# Fitting a nanobody to a helical patch on glutathione transferase

The surface this nanobody covers is a mostly helical patch on a glutathione transferase from Bursaphelenchus. Leucine, valine and proline sit there among polar side chains and the positive charges of lysine and arginine.

Target sequence: MPSYELFYFNARGRGEVARMCFHFAGVPFKDSRIAHEEWRSVKGDTSKFPYGQMPSLLIDGKPLTESHAINRFVARVTNLDGGSDPVETAFLDQAYEVFRCFVDETYTFYITALGYAQGDKDQLYKEQFVPAVQKHFPKIIGLLKPNGFFGNKGPSYVDFYVAGYMESFLKQGFAEVNKFPPLVKHLTDVRNIPQLQEYLKNRPDTIS

Starting nanobody: EVQLVESGGGLVQAGGSLRLSCVASGITSGLKEMAWYRQPPGNERDWVATILDDTKNYADSVKGRFTVSRDNAKNTLYLQMNSLEPEDTATYYCWDIVRDIWGQGTLVTVSS

Predicted structure:
Amino acid sequence: MPSYELFYFNARGRGEVARMCFHFAGVPFKDSRIAHEEWRSVKGDTSKFPYGQMPSLLIDGKPLTESHAINRFVARVTNLDGGSDPVETAFLDQAYEVFRCFVDETYTFYITALGYAQGDKDQLYKEQFVPAVQKHFPKIIGLLKPNGFFGNKGPSYVDFYVAGYMESFLKQGFAEVNKFPPLVKHLTDVRNIPQLQEYLKNRPDTIS
Amino acid sequence: EVQLVESGGGLVQAGGSLRLSCVASGITSGLKEMAWYRQPPGNERDWVATILDDTKNYADSVKGRFTVSRDNAKNTLYLQMNSLEPEDTATYYCWDIVRDIWGQGTLVTVSS
């Protein structure tokens, strides 16, 4: 079994899907959370961060970069990507990309709200975030299966992707998302997955 | 078997207060993840407040005036509504999110 070490900030963000996949499947990994004030001093280590970016997943010491590639790899090795059914894998990939389009469309608002960029947070909320929620959330809801998850047999890496951002939106007070009950319920269903209870109990409490 | 029953609605003058209750029957584990929604006459159901774990969120239109809380000894969710306005007129519903159960609603009418 390969050794796994994930580097990311002390935040859900782009690191949380991989963490939740590993914890769900009981696959051991080292969860290396880098403080923001520490990152500048360590980002130059190309053996861990070949492009000076996080997340980075070390697989037997060799770095895999790009959060979406990492998420898909970890989903595959934890059997959370549709597994042996290539059609299910394709539709999970579609669901991931539908939500990713929303995340990308709202990126300016999101980094402004977190204090990482200059901007008018309230204007971006009203003019960028709210319309994007209204446009994309019905499509995302339409991809939920009758079991309440995106996967045919239950939870998948797409569920962790959607729930992770929904949790961050609610913690940051982006109240518009509450106008979509099926995704609020989805978040609570993901948070109540038995295999995740120990991780969620012990996970650092962060705004994002 | 699990049922939610809202109460506490009624007619109140603008500026007044009401406390809504949502009593859950048929459960033993308490209330954790709950919400309040309302449906104004002739309109769609609209979000009011959510209580998830230790996090409370409120719609902008009610923030500072409404407070959600719960008493797990009584399996009851509350919505304290202060400084009521005519725009708050609606049927108010509670939602047990995990169980996906809605109450029947309680009507609140705010007169000018």

Every structure and outcome here is a computed prediction, with no experiment behind it. Numbering is sequential along each chain, not an antibody scheme, and residues numbered above 112 belong to the target. Each round makes substitutions in the working design, the best nanobody so far.

## Round 1: E33→Y

Problem: Is E33→Y better, worse or the same for binding?

Solution: About the same, by prediction, so the working design stays. In CDR1, glutamate forms a salt bridge with target R191 and a hydrogen bond with N192. Tyrosine trades these for a hydrogen bond to R191 and still rests against T188, suggesting that the charge is dispensable.

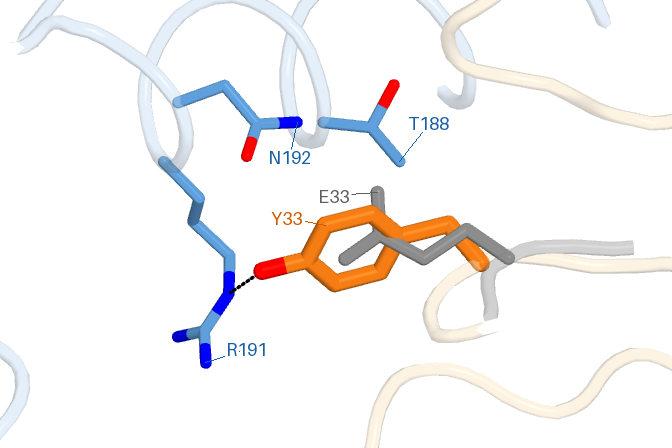
E33→Y beside target T188, R191 and N192, with the old side chain gray, the new one orange and the target's residues blue. Only one of the repeated predictions is pictured each time, with dashes for its possible hydrogen bonds; a bond that most other predictions lack is treated as absent in the text.

## Round 2: L52→V/V98→Y

Problem: L52→V/V98→Y: keep or toss?

Solution: Toss; predicted binding worsens. Valine in CDR2 settles against target L170, but the bulky tyrosine in CDR3 only grazes the surface, and its backbone loses a hydrogen bond to K185. Binder D53 also switches its salt bridge from R191 to K171. Either substitution could be responsible.

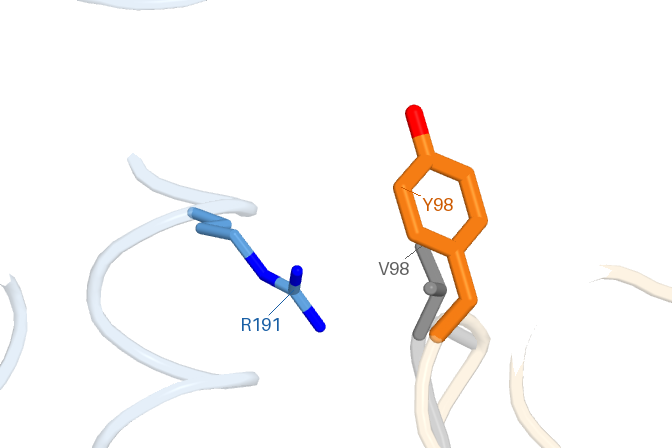
V98→Y near target R191, with the old binder laid onto the new pose.

## Round 3: E33→D/D53→G/V98→K

Problem: How does E33→D/D53→G/V98→K change binding?

Solution: It boosts predicted binding, and all three carry forward. Binder K98 reaches target N192, while D33 stays against T188. Yet both salt bridges to R191 disappear, along with hydrogen bonds to N192 and K185, so the contacts don't explain the gain.

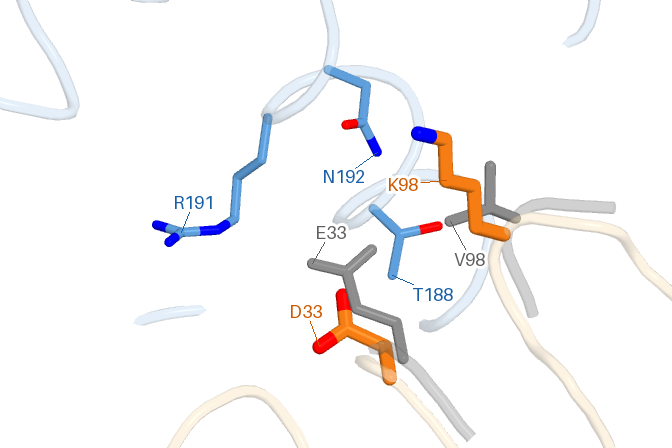
V98→K and E33→D with target T188, R191 and N192.

## Round 4: S29→D

Problem: Does S29→D raise, lower or preserve binding?

Solution: It raises modelled binding and joins the working design. Neither residue at this CDR1 position holds a contact, but hydrogen bonds appear from binder D33 to target T188 and binder N57 to N178. The effect may be indirect, through loop shape or attraction to a positive patch.

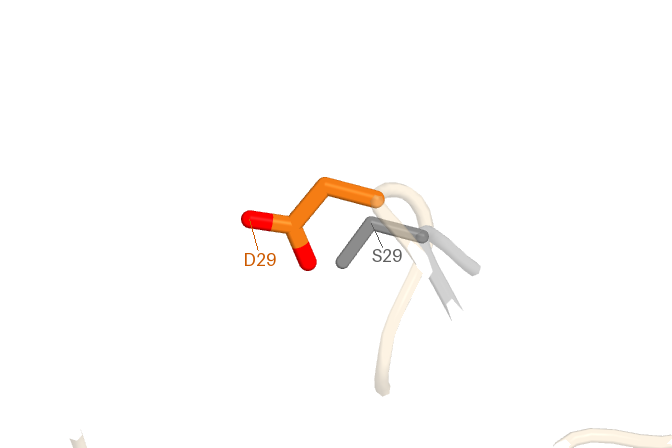
S29→D, with no target residue close enough to draw.

## Round 5: N57→T/K98→N

Problem: Should I expect N57→T/K98→N to boost binding?

Solution: No, expect a decline. In CDR2, N57 hydrogen-bonds to target N178 and the L170 backbone, whereas threonine merely brushes L170. Asparagine at 98 likewise loosens lysine's packing against T188 and N192. Both replacements may lack the reach.

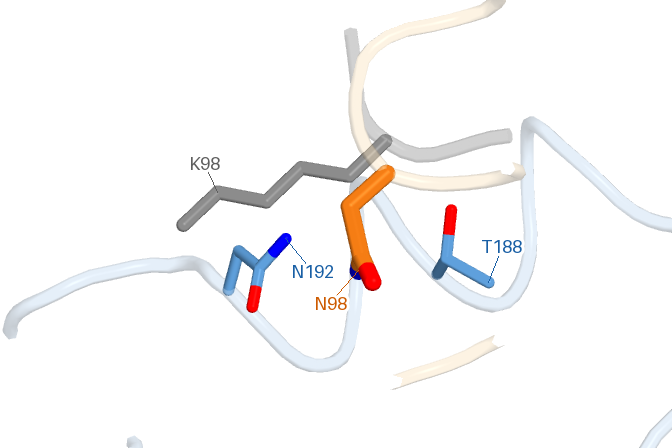
K98→N with target T188 and N192.

## Round 6: N57→Y

Problem: Is it true that N57→Y leaves binding unaffected?

Solution: No, predicted binding drops. Tyrosine lies against target E167, L170 and K171 and hydrogen-bonds to E167, but asparagine's bonds are lost. The pose shifts, taking binder Y37 off P181. The ring seems too large for the original fit.

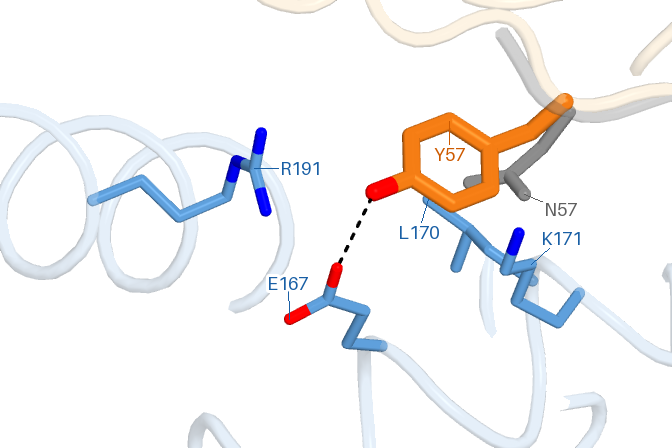
N57→Y with target E167, L170, K171 and R191, the old binder laid onto the new pose.

## Round 7: G53→S

Problem: Is G53→S better, worse or the same for binding?

Solution: Worse, in the prediction. Glycine in CDR2 skims target R191, while serine finds no lasting partner, and binder N57 loses its hydrogen bond to N178. Serine may disturb the loop without offering anything in return.

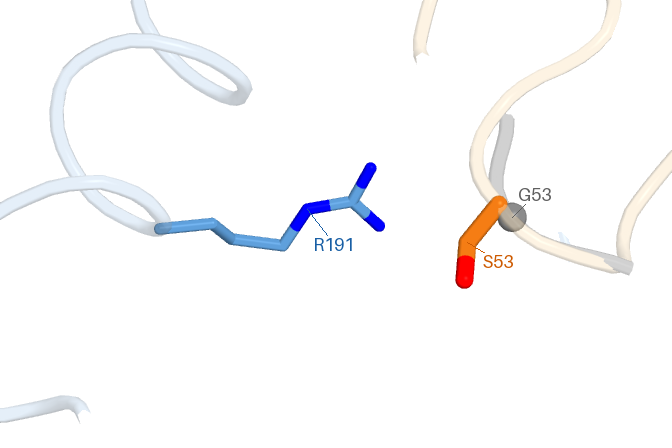
G53→S near target R191.

## Round 8: G53→D/T55→I

Problem: G53→D/T55→I: keep or toss?

Solution: Keep both; predicted binding improves. Aspartate restores a salt bridge to target R191. Isoleucine nestles against L170 and K171, which threonine hardly reaches, and binder K98 gains a backbone hydrogen bond to K185. Charge pairing and nonpolar packing both plausibly help, though their shares can't be separated.

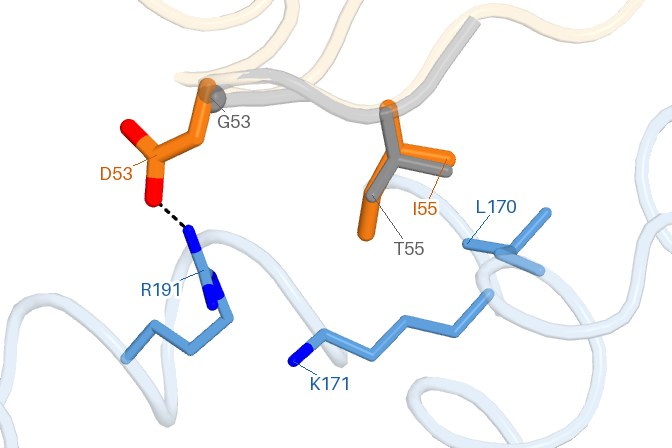
T55→I and G53→D with target L170, K171 and R191.

## Round 9: D53→G/I55→W/K98→D

Problem: What does D53→G/I55→W/K98→D do to binding?

Solution: It sharply erodes predicted binding. Tryptophan still covers target L170 and K171, but glycine cannot pair with R191. Aspartate at 98 hydrogen-bonds to N192 while giving up lysine's packing and the backbone bond to K185. Several losses probably add up.

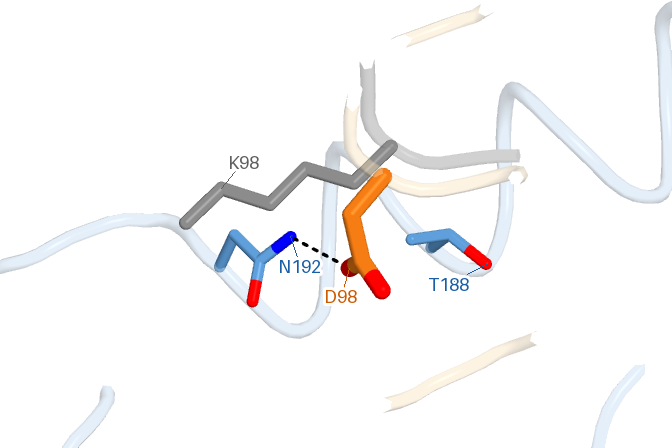
K98→D with target T188 and N192.

## Round 10: K32→I/I55→M

Problem: Does K32→I/I55→M raise, lower or preserve binding?

Solution: It lowers computed binding. Position 32 in CDR1 loses a faint contact with target N192, while methionine keeps isoleucine's partners, L170 and K171. The cost may lie elsewhere, as binder D53 loses its salt bridge and K98 its backbone hydrogen bond.

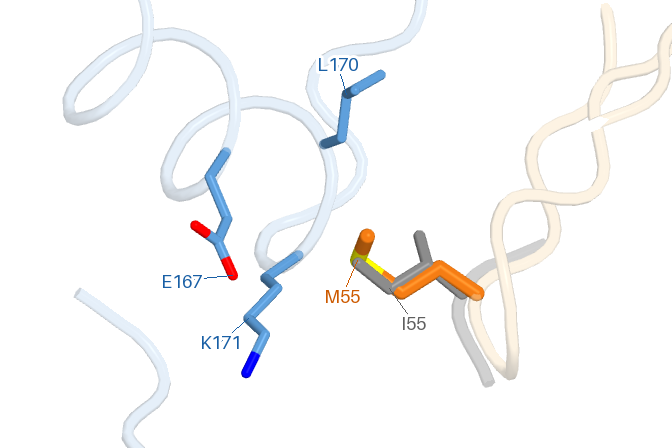
I55→M with target E167, L170 and K171.

## Round 11: D53→E/I97→Q/K98→D

Problem: Should I expect a boost from D53→E/I97→Q/K98→D?

Solution: No, expect weaker binding. Glutamate preserves the bridge to target R191, and D98 hydrogen-bonds to N192. In CDR3, Q97 makes a backbone bond to K185 but loses isoleucine's packing against V184, K185 and T188. New polar contacts may not repay that lost cover.

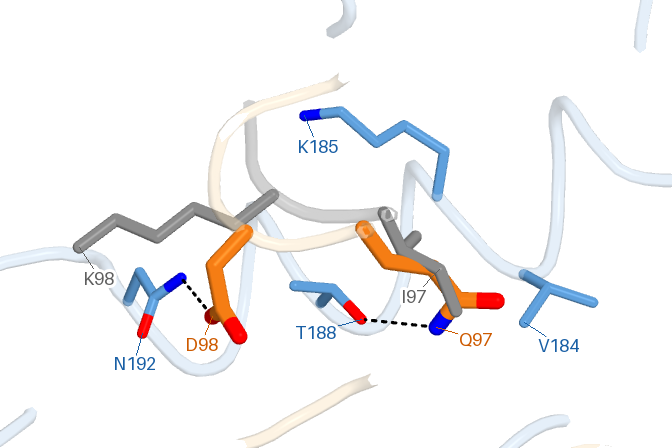
K98→D and I97→Q with target V184, K185, T188 and N192.

## Round 12: D33→K/K98→L

Problem: Would D33→K/K98→L leave binding unaffected?

Solution: No, binding is predicted to drop. Leucine retains lysine's contacts at 98, but position 33 loses its hydrogen bond to target T188, and binder D53 its bridge to R191. A positive charge near that arginine is a plausible culprit, though it isn't tried alone.

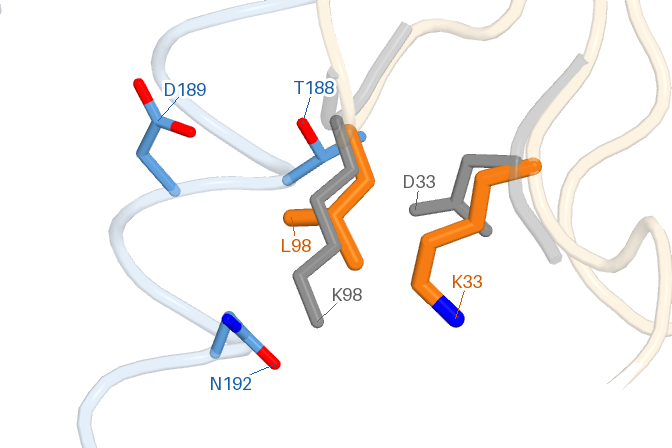
K98→L and D33→K with target T188, D189 and N192.

## Round 13: I55→L/I97→M

Problem: Is I55→L/I97→M better, worse or the same for binding?

Solution: Far worse, as modelled. Leucine still meets target L170 and K171, while methionine swaps packing against K185 for a backbone bond. Binder K98 lets go of K185 and T188, and binder K32 comes close to the like-charged R191. Shape may matter as much as greasiness.

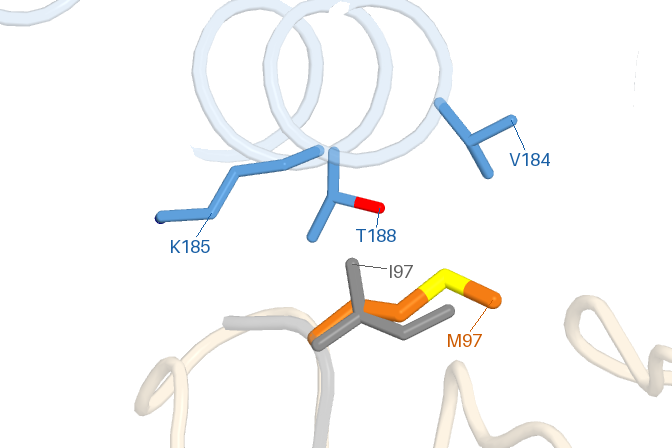
I97→M with target V184, K185 and T188.

## Round 14: N57→Q/Y58→F

Problem: N57→Q/Y58→F: keep or toss?

Solution: Toss; predicted binding worsens greatly. Glutamine keeps asparagine's hydrogen bonds and adds packing against target L170, G173 and A175, while either ring at 58 only grazes A175. Binder K98 loses its backbone bond, but the contacts hardly explain so large a fall.

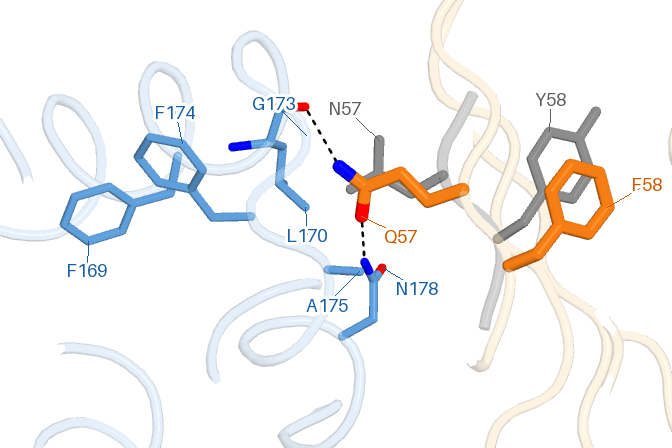
N57→Q and Y58→F with target residues including L170, G173, A175 and N178.

## Round 15: D100→F

Problem: How does D100→F change binding?

Solution: It severely erodes predicted binding. Both side chains at this CDR3 position lie against target K185, but binder K98 loses its backbone bond to that lysine. A small acid probably suits the positive neighbor better than a bulky, neutral ring does.

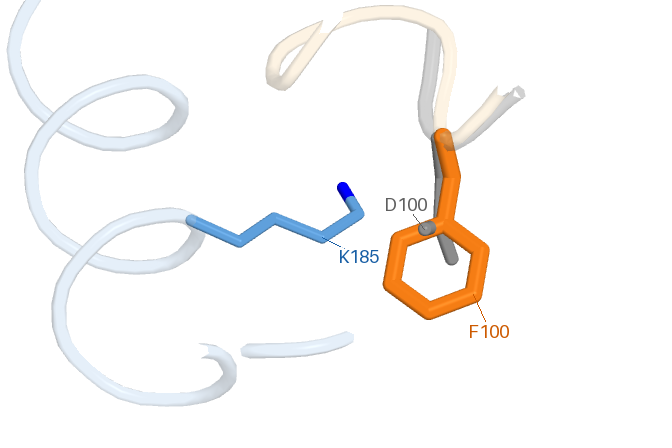
D100→F beside target K185.

## Round 16: D33→T/T50→N/N57→Y

Problem: Does D33→T/T50→N/N57→Y raise, lower or preserve binding?

Solution: It lowers predicted binding steeply. Position 50 still hydrogen-bonds to target N178, but 33 and 57 lose their hydrogen bonds. The pose shifts, with tyrosine taking over L170 and K171 from binder I55. This echoes round 6, although all three substitutions may contribute.

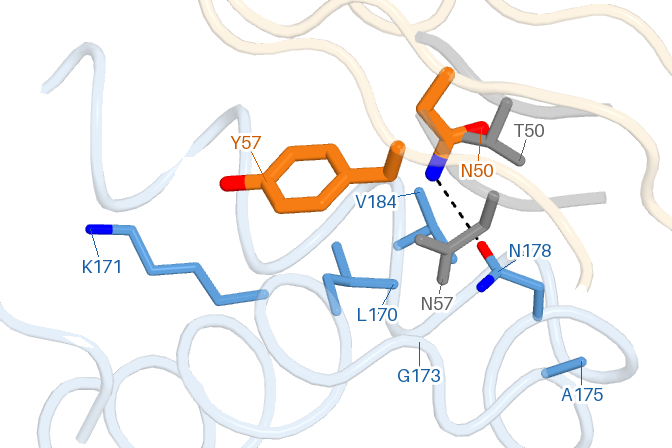
N57→Y and T50→N with target residues including L170, K171 and N178, the old binder laid onto the new pose.

## What this target wants

The best design comes from round 8 and is predicted to bind far better than the start, with a confidently modelled interface. It carries S29→D/E33→D/T55→I/V98→K, with position 53 back at its original aspartate.

Final nanobody: EVQLVESGGGLVQAGGSLRLSCVASGITDGLKDMAWYRQPPGNERDWVATILDDIKNYADSVKGRFTVSRDNAKNTLYLQMNSLEPEDTATYYCWDIKRDIWGQGTLVTVSS

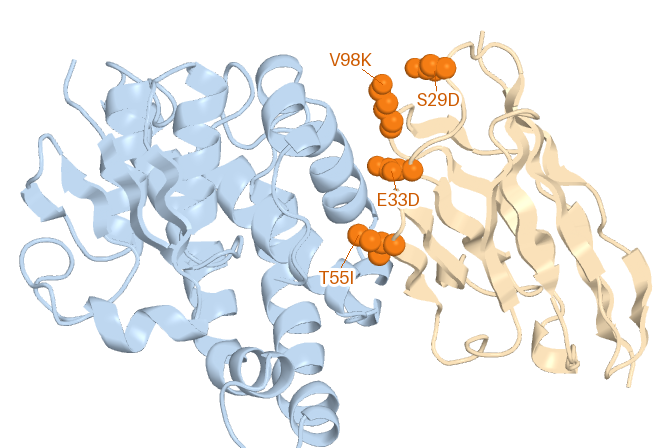
The final complex, with the target pale blue, the binder pale orange and side chains that differ from the start as orange spheres.

The predictions favor acids around this positive patch: binder D53 paired with target R191, D100 beside K185, D33 bonded to T188, and D29 outside direct contact. They favor isoleucine at 55, over L170 and K171, and at 97, over V184, K185 and T188. A long side chain such as lysine at 98 reaches T188 and N192.

Around target N178, the preferred design uses compact polar residues, binder T50 and N57. Its aromatic Y37, W47 and W95 cover the stretch from A175 to K185, though no round varies them.

The predictions disfavor tyrosine at 57, phenylalanine at 100 and serine at 53. Combinations that put lysine at 33 or replace either isoleucine also fare worse, even when the chemistry looks similar. Added contacts seem to help most when they leave the existing fit intact.